# Fitting a helical minibinder to an archaeal Fido domain

The site on this archaeal Fido domain-containing protein poses a problem of mixed chemistry. Aliphatic side chains lie among threonines, a glutamine, lysines and glutamates, on helices and an adjoining loop. A binder has to cover the nonpolar surface without stripping water from polar groups that it cannot pair.

Target sequence: MARIYAKTLTKEAIITINKQFHEGLLRNEAELEYVVFKVANTRGVDRKAATLLMEIARRHPFADGNKRTAFESMLAFLELNGKKLIVGETSRFNVVVWSVKPKTSIEEIVIWIANHTRGG

Starting minibinder, 66 residues: LRRYLRALREAAARTTDLKVIAESFERQDRALRAEPGGTPQGRRDARELLRLFLELAHEAHVRSRQ

This is the structural model for those sequences.
Amino acid sequence: MARIYAKTLTKEAIITINKQFHEGLLRNEAELEYVVFKVANTRGVDRKAATLLMEIARRHPFADGNKRTAFESMLAFLELNGKKLIVGETSRFNVVVWSVKPKTSIEEIVIWIANHTRGG
Amino acid sequence: LRRYLRALREAAARTTDLKVIAESFERQDRALRAEPGGTPQGRRDARELLRLFLELAHEAHVRSRQ
């Protein structure tokens, strides 16, 4: 019987991702813990990825690099789960800016992810 | 690159403590990046090491829950 569930990014993995271009310094560790909790309680790889992007970018758990960490965490999560995001540099910045706008829904981000990923 | 991947796998085999595994990754990543930076091969190697870390961290997380 094939096992079907998403692989996860731990809190430590997300901190390590921030350390790739910043210090890994948390402004508020509880905010990062909540992001991990919310992702764990979200169904679906694409929706989990969208949640990572939106929650890290909006909650600012790190002292620096929250938007970049949000994108890179989403990318790493998708890759861990067999999906490859196909986007250029301009689109990577734009999706993060879009994701933090008050009117942007998670459903819109999920659709965007689905339209820009390959593999699976 | 193989030396760094092996060291990380060995660290992850000894423990499920994610902080210890992350510290091992950081040591290997720092050593890898101490070579002249900016080459396409160096960037690919750094990405591969990160990818392995993320897989091993997930596996350790799963083991720790069981």

At the start, binder helices 2 and 3 form the interface. Binder Phe25, Phe53 and Leu54 between them cover target Leu9, Ala13, Thr16 and Gln20. Salt bridges link binder Glu26 to target Lys19, binder Glu55 to target Lys7, and binder Arg47 and Arg51 to target Glu79.

Each candidate is made from the incumbent, the best design so far, and compared with it. The structures and binding effects, however plausible, are computed predictions and have not been measured.

## 1. Ala46Arg/Leu50Phe

Against the incumbent, here the starting design, the Ala46Arg/Leu50Phe variant wins on predicted affinity. Both positions are on binder helix 3. Ala46 has no stable partner, whereas Arg46 hydrogen-bonds to target Gln20, which loses its bond to binder Arg33. Leu50 only grazes target Thr16 and Gln20, while Phe50 rests against target Ile17 and Ala76. Binder Leu54 also trades target Ala13 for Ala76.

The larger ring plausibly reaches nonpolar surface that leucine misses, although this candidate cannot divide the credit. Both substitutions are carried forward.

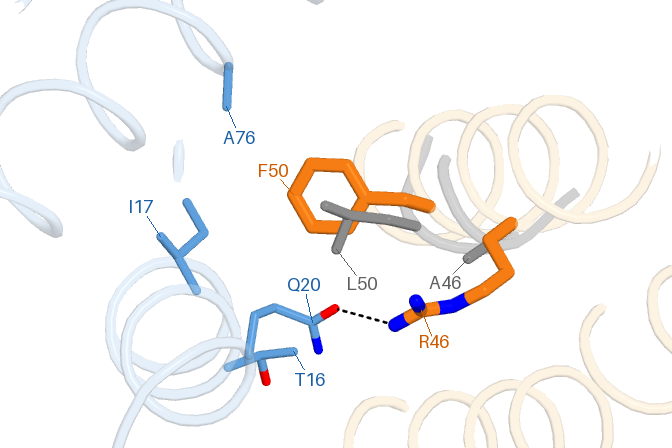
Ala46Arg/Leu50Phe, with old side chains in gray, new ones in orange, and target Thr16, Ile17, Gln20 and Ala76 in blue. Only one of the repeated predictions is pictured each time, with dashes for its possible hydrogen bonds; only those that persist from model to model count as bonds in the text.

## 2. Leu18Gly

The takeaway for Leu18Gly is that predicted binding improves. On binder helix 2, Leu18 lies against target Thr10 and Glu12, and glycine keeps only a faint contact with Glu12. Lost packing does not explain a gain. One possibility is that leucine hinders hydration of these polar groups and gives little in return. Gly18 joins the incumbent.

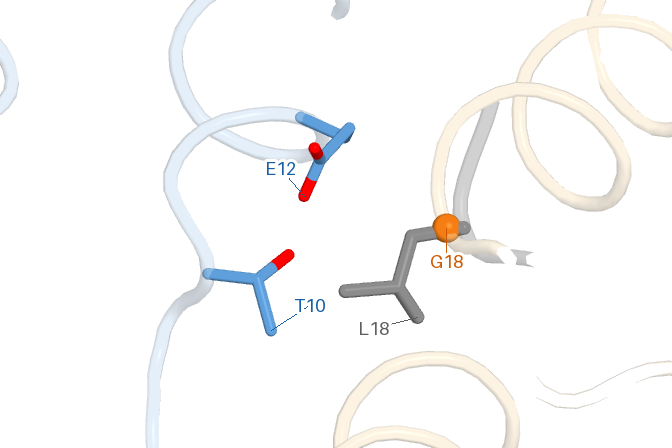
Leu18Gly beside target Thr10 and Glu12.

## 3. Ser24Ala

With Ser24Ala in place, modelled binding stays level. Neither residue at this helix 2 position engages the target consistently. Binder Phe50 loses its contact with target Ala76 at no evident cost, which suggests that this particular contact matters little. The incumbent keeps Ser24.

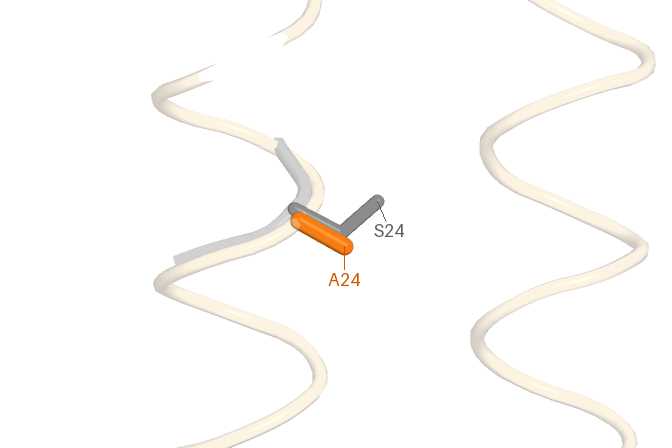
Ser24Ala, with no target residue near enough to draw.

## 4. Phe53Ala

Against the target, the Phe53Ala variant is predicted to perform far worse than the incumbent. From binder helix 3, Phe53 covers target Ala13 and Thr16, and alanine reaches neither. Binder Leu54 picks up target Leu9, but binder Phe50 and His61 lose target Ala76 and Thr8, respectively.

Small side chains on a helix leave room for a broad ring to lie across them, so removing the ring probably uncovers a central patch. Phe53 stays.

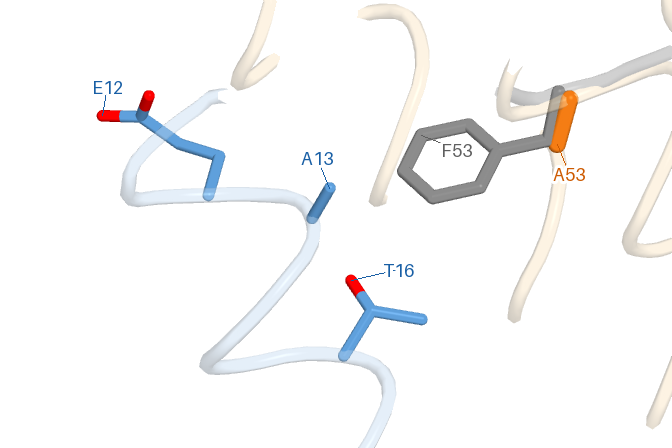
Phe53Ala facing target Glu12, Ala13 and Thr16.

## 5. Phe50Leu

Against the incumbent, the Phe50Leu variant loses on computed affinity. Leucine gives up target Ile17 and Ala76 and merely brushes Thr16. Along helix 3, binder Leu54 moves from target Ala76 back to Ala13, and binder Arg51 and His61 lose their packing against target Glu79 and Thr8, respectively.

Because Arg46 remains, this reversal isolates position 50 and supports a contribution from the ring itself, probably through its reach toward target Ile17. Phe50 is retained.

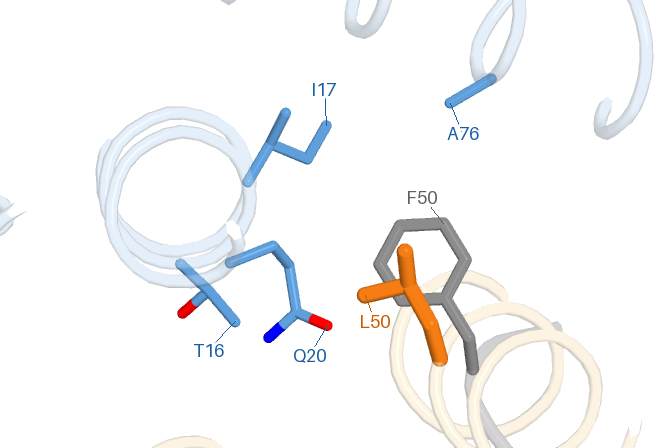
Phe50Leu among target Thr16, Ile17, Gln20 and Ala76.

## 6. His58Asn

For His58Asn, the takeaway is that predicted binding deteriorates. Both residues, on binder helix 3, sit against target Lys7 and hydrogen-bond to the backbone of target Thr8. Binder Phe50 loses target Ala76, but that also happens harmlessly in candidate 3, so the contacts leave the result unexplained. The imidazole ring may fill the space beside the target loop better than a small amide does. His58 stays.

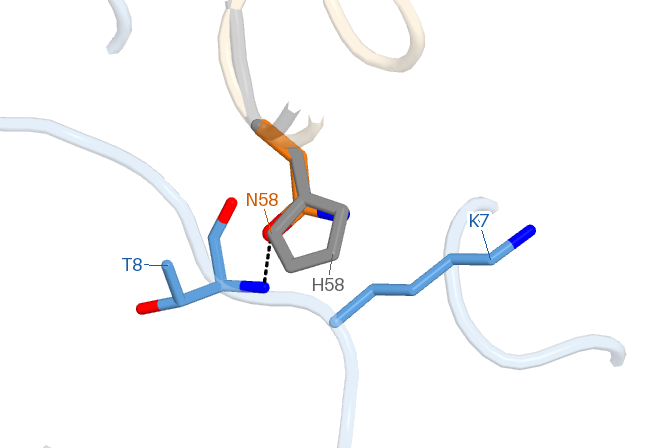
His58Asn next to target Lys7 and Thr8.

## 7. Arg46Glu

With Arg46Glu in place, expected binding falls. In the current incumbent, Arg46 on helix 3 only skims target Gln20, and glutamate makes no lasting contact. Packing also disappears between binder Arg51 and target Glu79, and between binder His61 and target Thr8.

So light a direct contact is a thin explanation for the loss. Reversing the charge may make this stretch of helix less suited to a surface that includes target Glu79. Arg46 is kept.

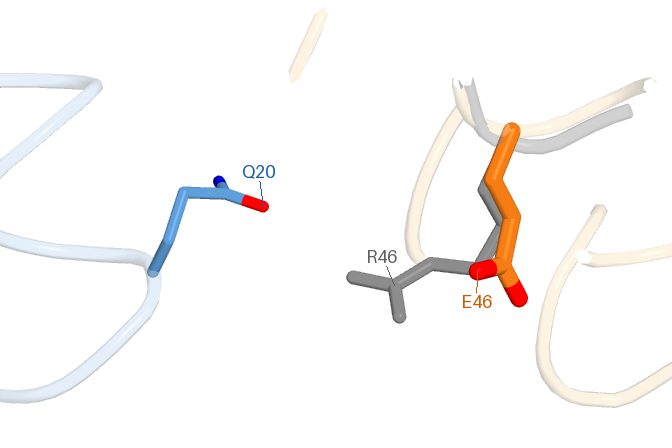
Arg46Glu near target Gln20.

## 8. Arg46Thr/Arg51Asn

The Arg46Thr/Arg51Asn variant is predicted to perform far worse against the target than the incumbent does. Binder Arg51 both lies against target Glu79 and forms a salt bridge with it. The shorter, neutral Asn51 holds no target residue, and Thr46 loses the light touch on target Gln20. The binder shifts on the target, with its Phe50 leaving target Ala76 and its His61 leaving target Thr8.

The broken salt bridge is a likely cause, but helix 3 loses two positive charges together, and neither substitution is tested alone. Both arginines stay.

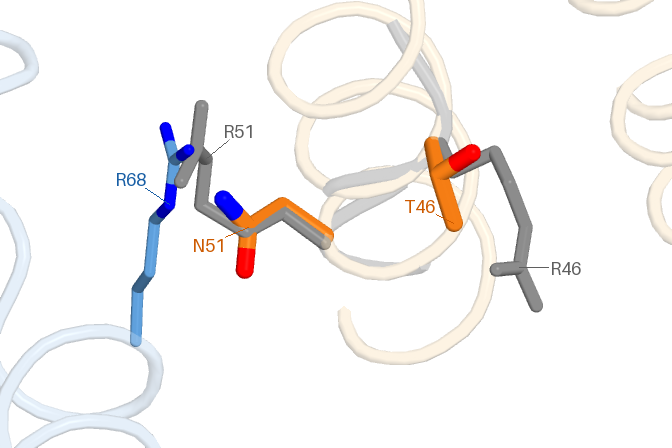
Arg46Thr/Arg51Asn, with the old binder overlaid on the new pose and target Arg68 drawn.

## 9. Phe53Tyr/Ala57Gln

Against the incumbent, the Phe53Tyr/Ala57Gln variant wins on modelled affinity. Tyr53 preserves the ring's contacts with target Ala13 and Thr16 and adds hydrogen bonds to Thr16 and the backbone of target Glu12. One turn along helix 3, Gln57 settles against target Thr10, which alanine scarcely reaches. Binder Leu54 gains target Leu9, while binder Phe50 and Arg51 lose packing against target Ala76 and Glu79, respectively.

Tyrosine appears to suit a nonpolar patch with a polar edge, but glutamine's extra reach could also account for the gain. Both substitutions are carried forward.

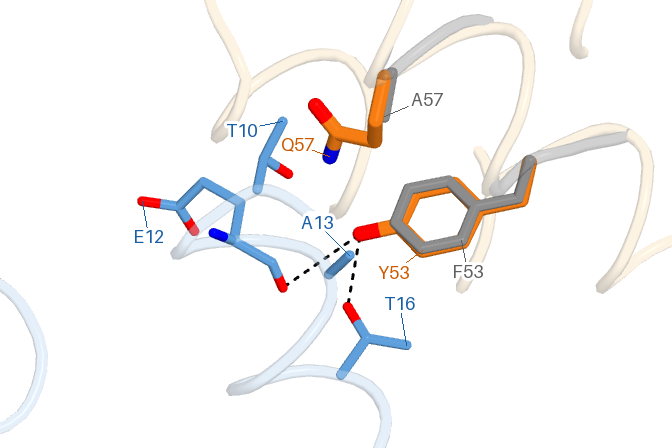
Phe53Tyr/Ala57Gln with target Thr10, Glu12, Ala13 and Thr16.

## 10. Glu26Gln

The takeaway for Glu26Gln is that predicted binding holds steady. On binder helix 2, the salt bridge to target Lys19 gives way to glancing contacts with target Thr16, Lys19 and Gln20. Surface ion pairs compete with water, which may be why this one seems to add little. The incumbent keeps Glu26.

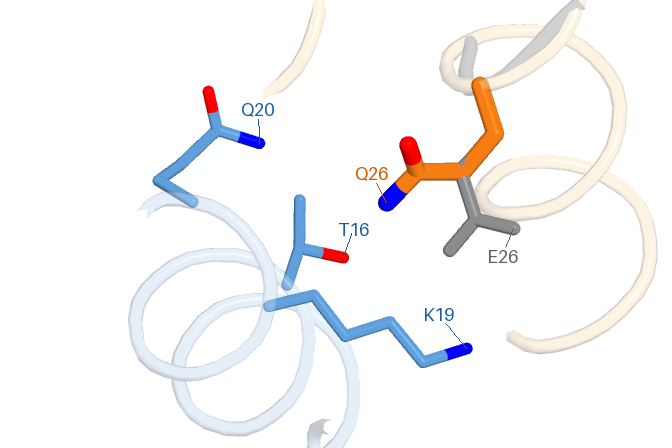
Glu26Gln opposite target Thr16, Lys19 and Gln20.

## 11. Phe25Ser/Phe50Ile

With Phe25Ser/Phe50Ile in place, predicted binding falls sharply. In the incumbent, Phe25 on helix 2 covers target Thr16, and Phe50 on helix 3 covers target Ile17. The variant cannot be placed reliably on the target, so its contacts are unknown.

Removing both rings probably takes away much of the nonpolar center of the interface. Candidate 5 supports a role for Phe50, but the share due to Phe25 is unresolved. Neither substitution is kept.

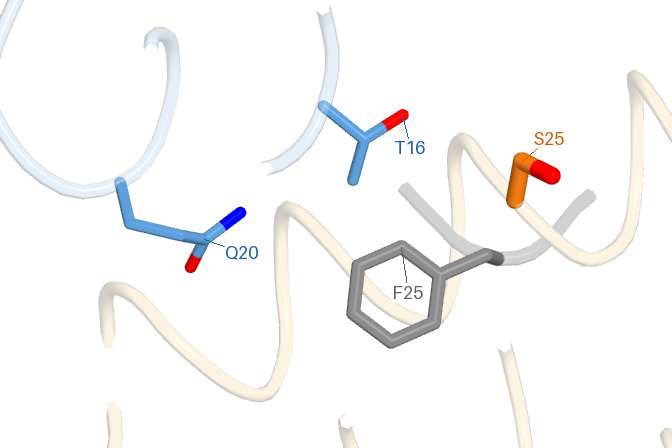
The Phe25Ser substitution with target Thr16 and Gln20.

## 12. Glu26Gln/Arg30Ala

Against the target, the Glu26Gln/Arg30Ala variant is expected to perform on par with the incumbent. Gln26 again gives up the salt bridge and stays just within reach of target Lys19. Position 30, a turn further along binder helix 2, has no regular target partner as arginine or alanine, which fits its tolerance of a shorter side chain. The incumbent is unchanged.

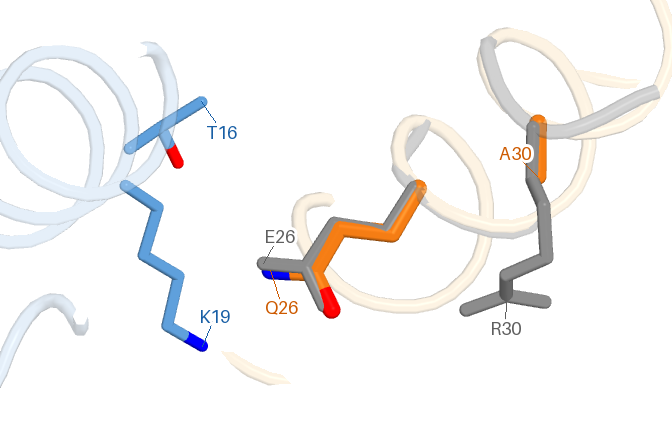
Glu26Gln/Arg30Ala with target Thr16 and Lys19.

## 13. Glu26Gln/Arg47Lys

Against the incumbent, the Glu26Gln/Arg47Lys variant ties on predicted affinity. Gln26 exchanges the salt bridge for light contact with target Thr16 and Lys19. On binder helix 3, Arg47 no longer holds target Glu79 as it does in the starting design, and Lys47 only grazes that residue. Lysine preserves the charge, so this candidate does not test whether the charge is needed. Neither substitution is adopted.

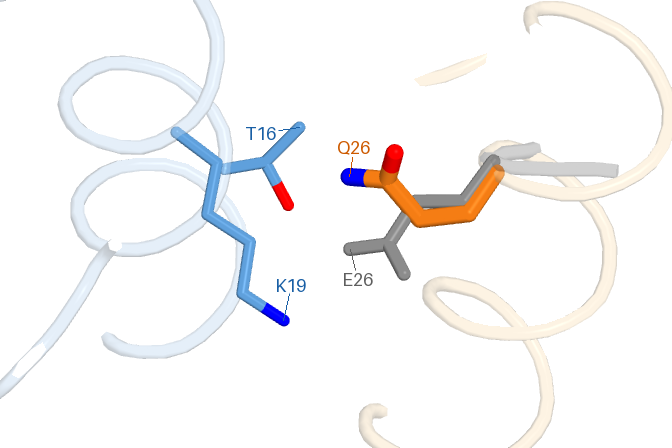
The Glu26Gln substitution beside target Thr16 and Lys19.

## 14. Arg47Lys

For Arg47Lys alone, the takeaway is that computed binding holds steady. Neither side chain keeps a target contact here. Together with candidate 10, this suggests that the preceding tie reflects two neutral changes, with no gain masking a loss. Arg47 stays.

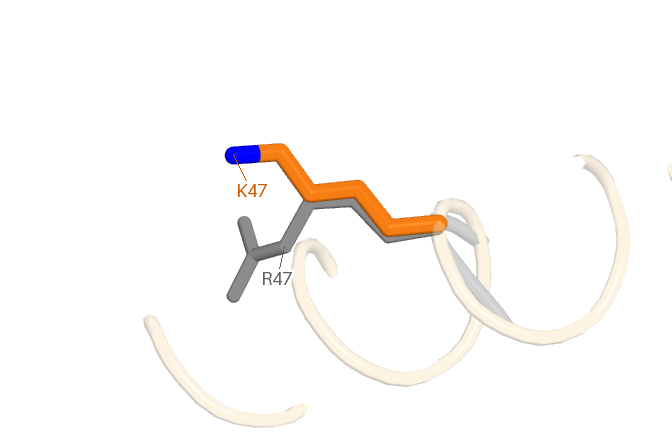
Arg47Lys, with no target residue within drawing range.

## 15. Arg27Glu

With Arg27Glu in place, predicted binding stays level. This helix 2 position makes no persistent target contact with either charge. The contrast with Arg46Glu suggests that the location of a charge matters more than the binder's net charge. Arg27 is retained.

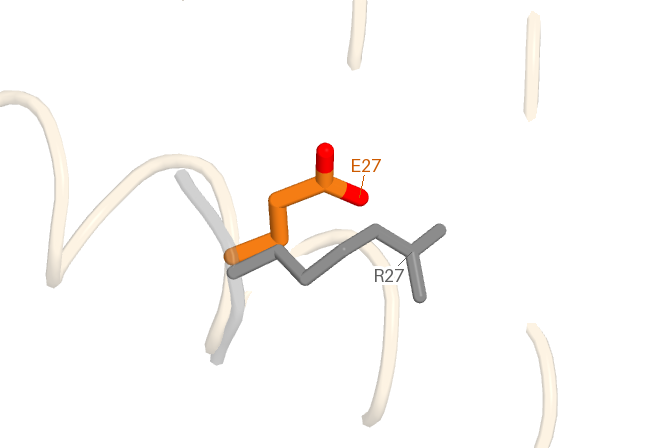
Arg27Glu, with the target too distant to be drawn.

## 16. Glu26Gln/Gly38Asp

The Glu26Gln/Gly38Asp variant is modelled as performing on par with the incumbent. Gln26 replaces the salt bridge with marginal contacts at target Thr16, Lys19 and Gln20. Position 38, in a binder loop, has no stable target partner before or after. Binder Arg33 regains its hydrogen bond to target Gln20 without an evident net benefit. Neither substitution is carried forward.

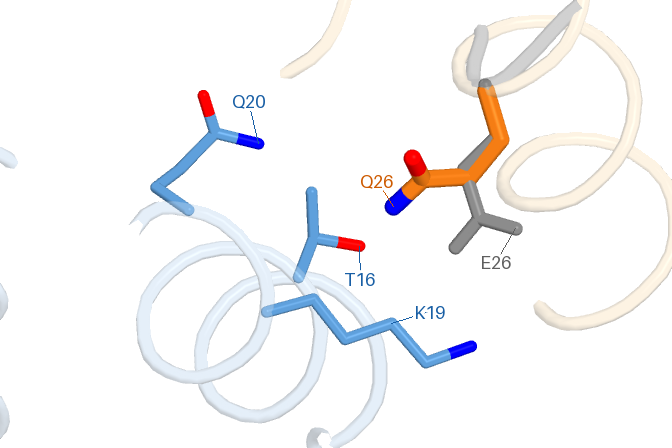
The Glu26Gln substitution near target Thr16, Lys19 and Gln20.

## 17. Leu5Gln/Glu48Ala

Against the incumbent, the Leu5Gln/Glu48Ala variant ties on expected affinity. Position 5 lies on binder helix 1 and position 48 on helix 3. Neither engages the target steadily in either form, which probably explains the tie. The incumbent stands.

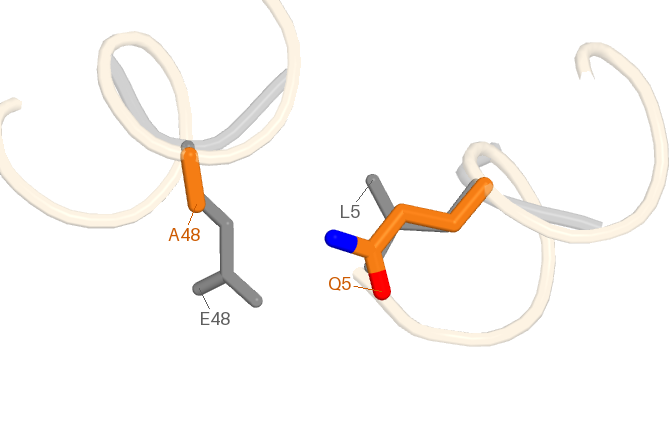
Leu5Gln/Glu48Ala, with no target residue close enough to show.

## The resulting design and what the target wants

The best design overall is candidate 9, which carries Leu18Gly/Ala46Arg/Leu50Phe/Phe53Tyr/Ala57Gln. It is predicted to bind far better than the starting design, and its interface is modelled with confidence.

Final sequence: LRRYLRALREAAARTTDGKVIAESFERQDRALRAEPGGTPQGRRDRRELFRLYLELQHEAHVRSRQ

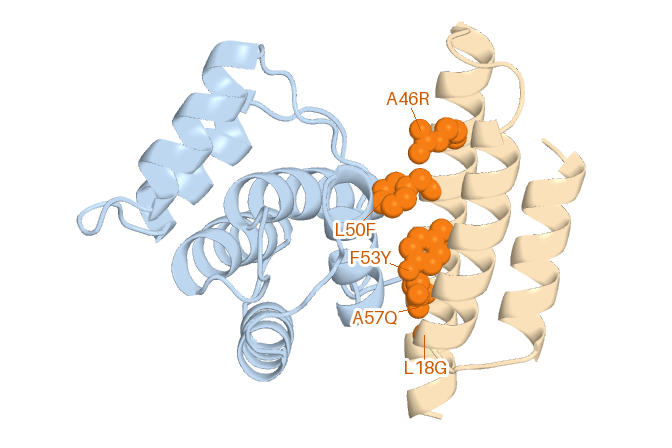
The final complex, with the target in pale blue, the binder in pale orange, and side chains that differ from the start as orange spheres.

The predictions favor an aromatic center, with binder Phe25 on target Thr16, binder Phe50 on target Ile17, and a ring at binder position 53 across target Ala13 and Thr16. Tyr53, which adds hydrogen bonds, is favored as a pair with Gln57, which reaches target Thr10.

At the target loop, histidine is preferred to asparagine at binder position 58, even though both make the backbone hydrogen bond. Binder Leu54 meets target Leu9 and Ala76, binder Glu55 pairs with target Lys7, and binder His61 covers target Thr8 and Thr10, but none of these three is tested by substitution. Glycine is preferred to leucine at binder position 18, beside target Glu12. The predictions also favor keeping binder Arg46 and Arg51, although neither is a steady contact in the final model.

Binder positions 5, 24, 26, 27, 30, 38, 47 and 48 tolerate the substitutions tried, including loss of the salt bridge to target Lys19. The changes to avoid, on these predictions, are replacing the central rings with smaller side chains, shortening His58 to asparagine, making position 46 acidic, and removing the arginines at 46 and 51 together.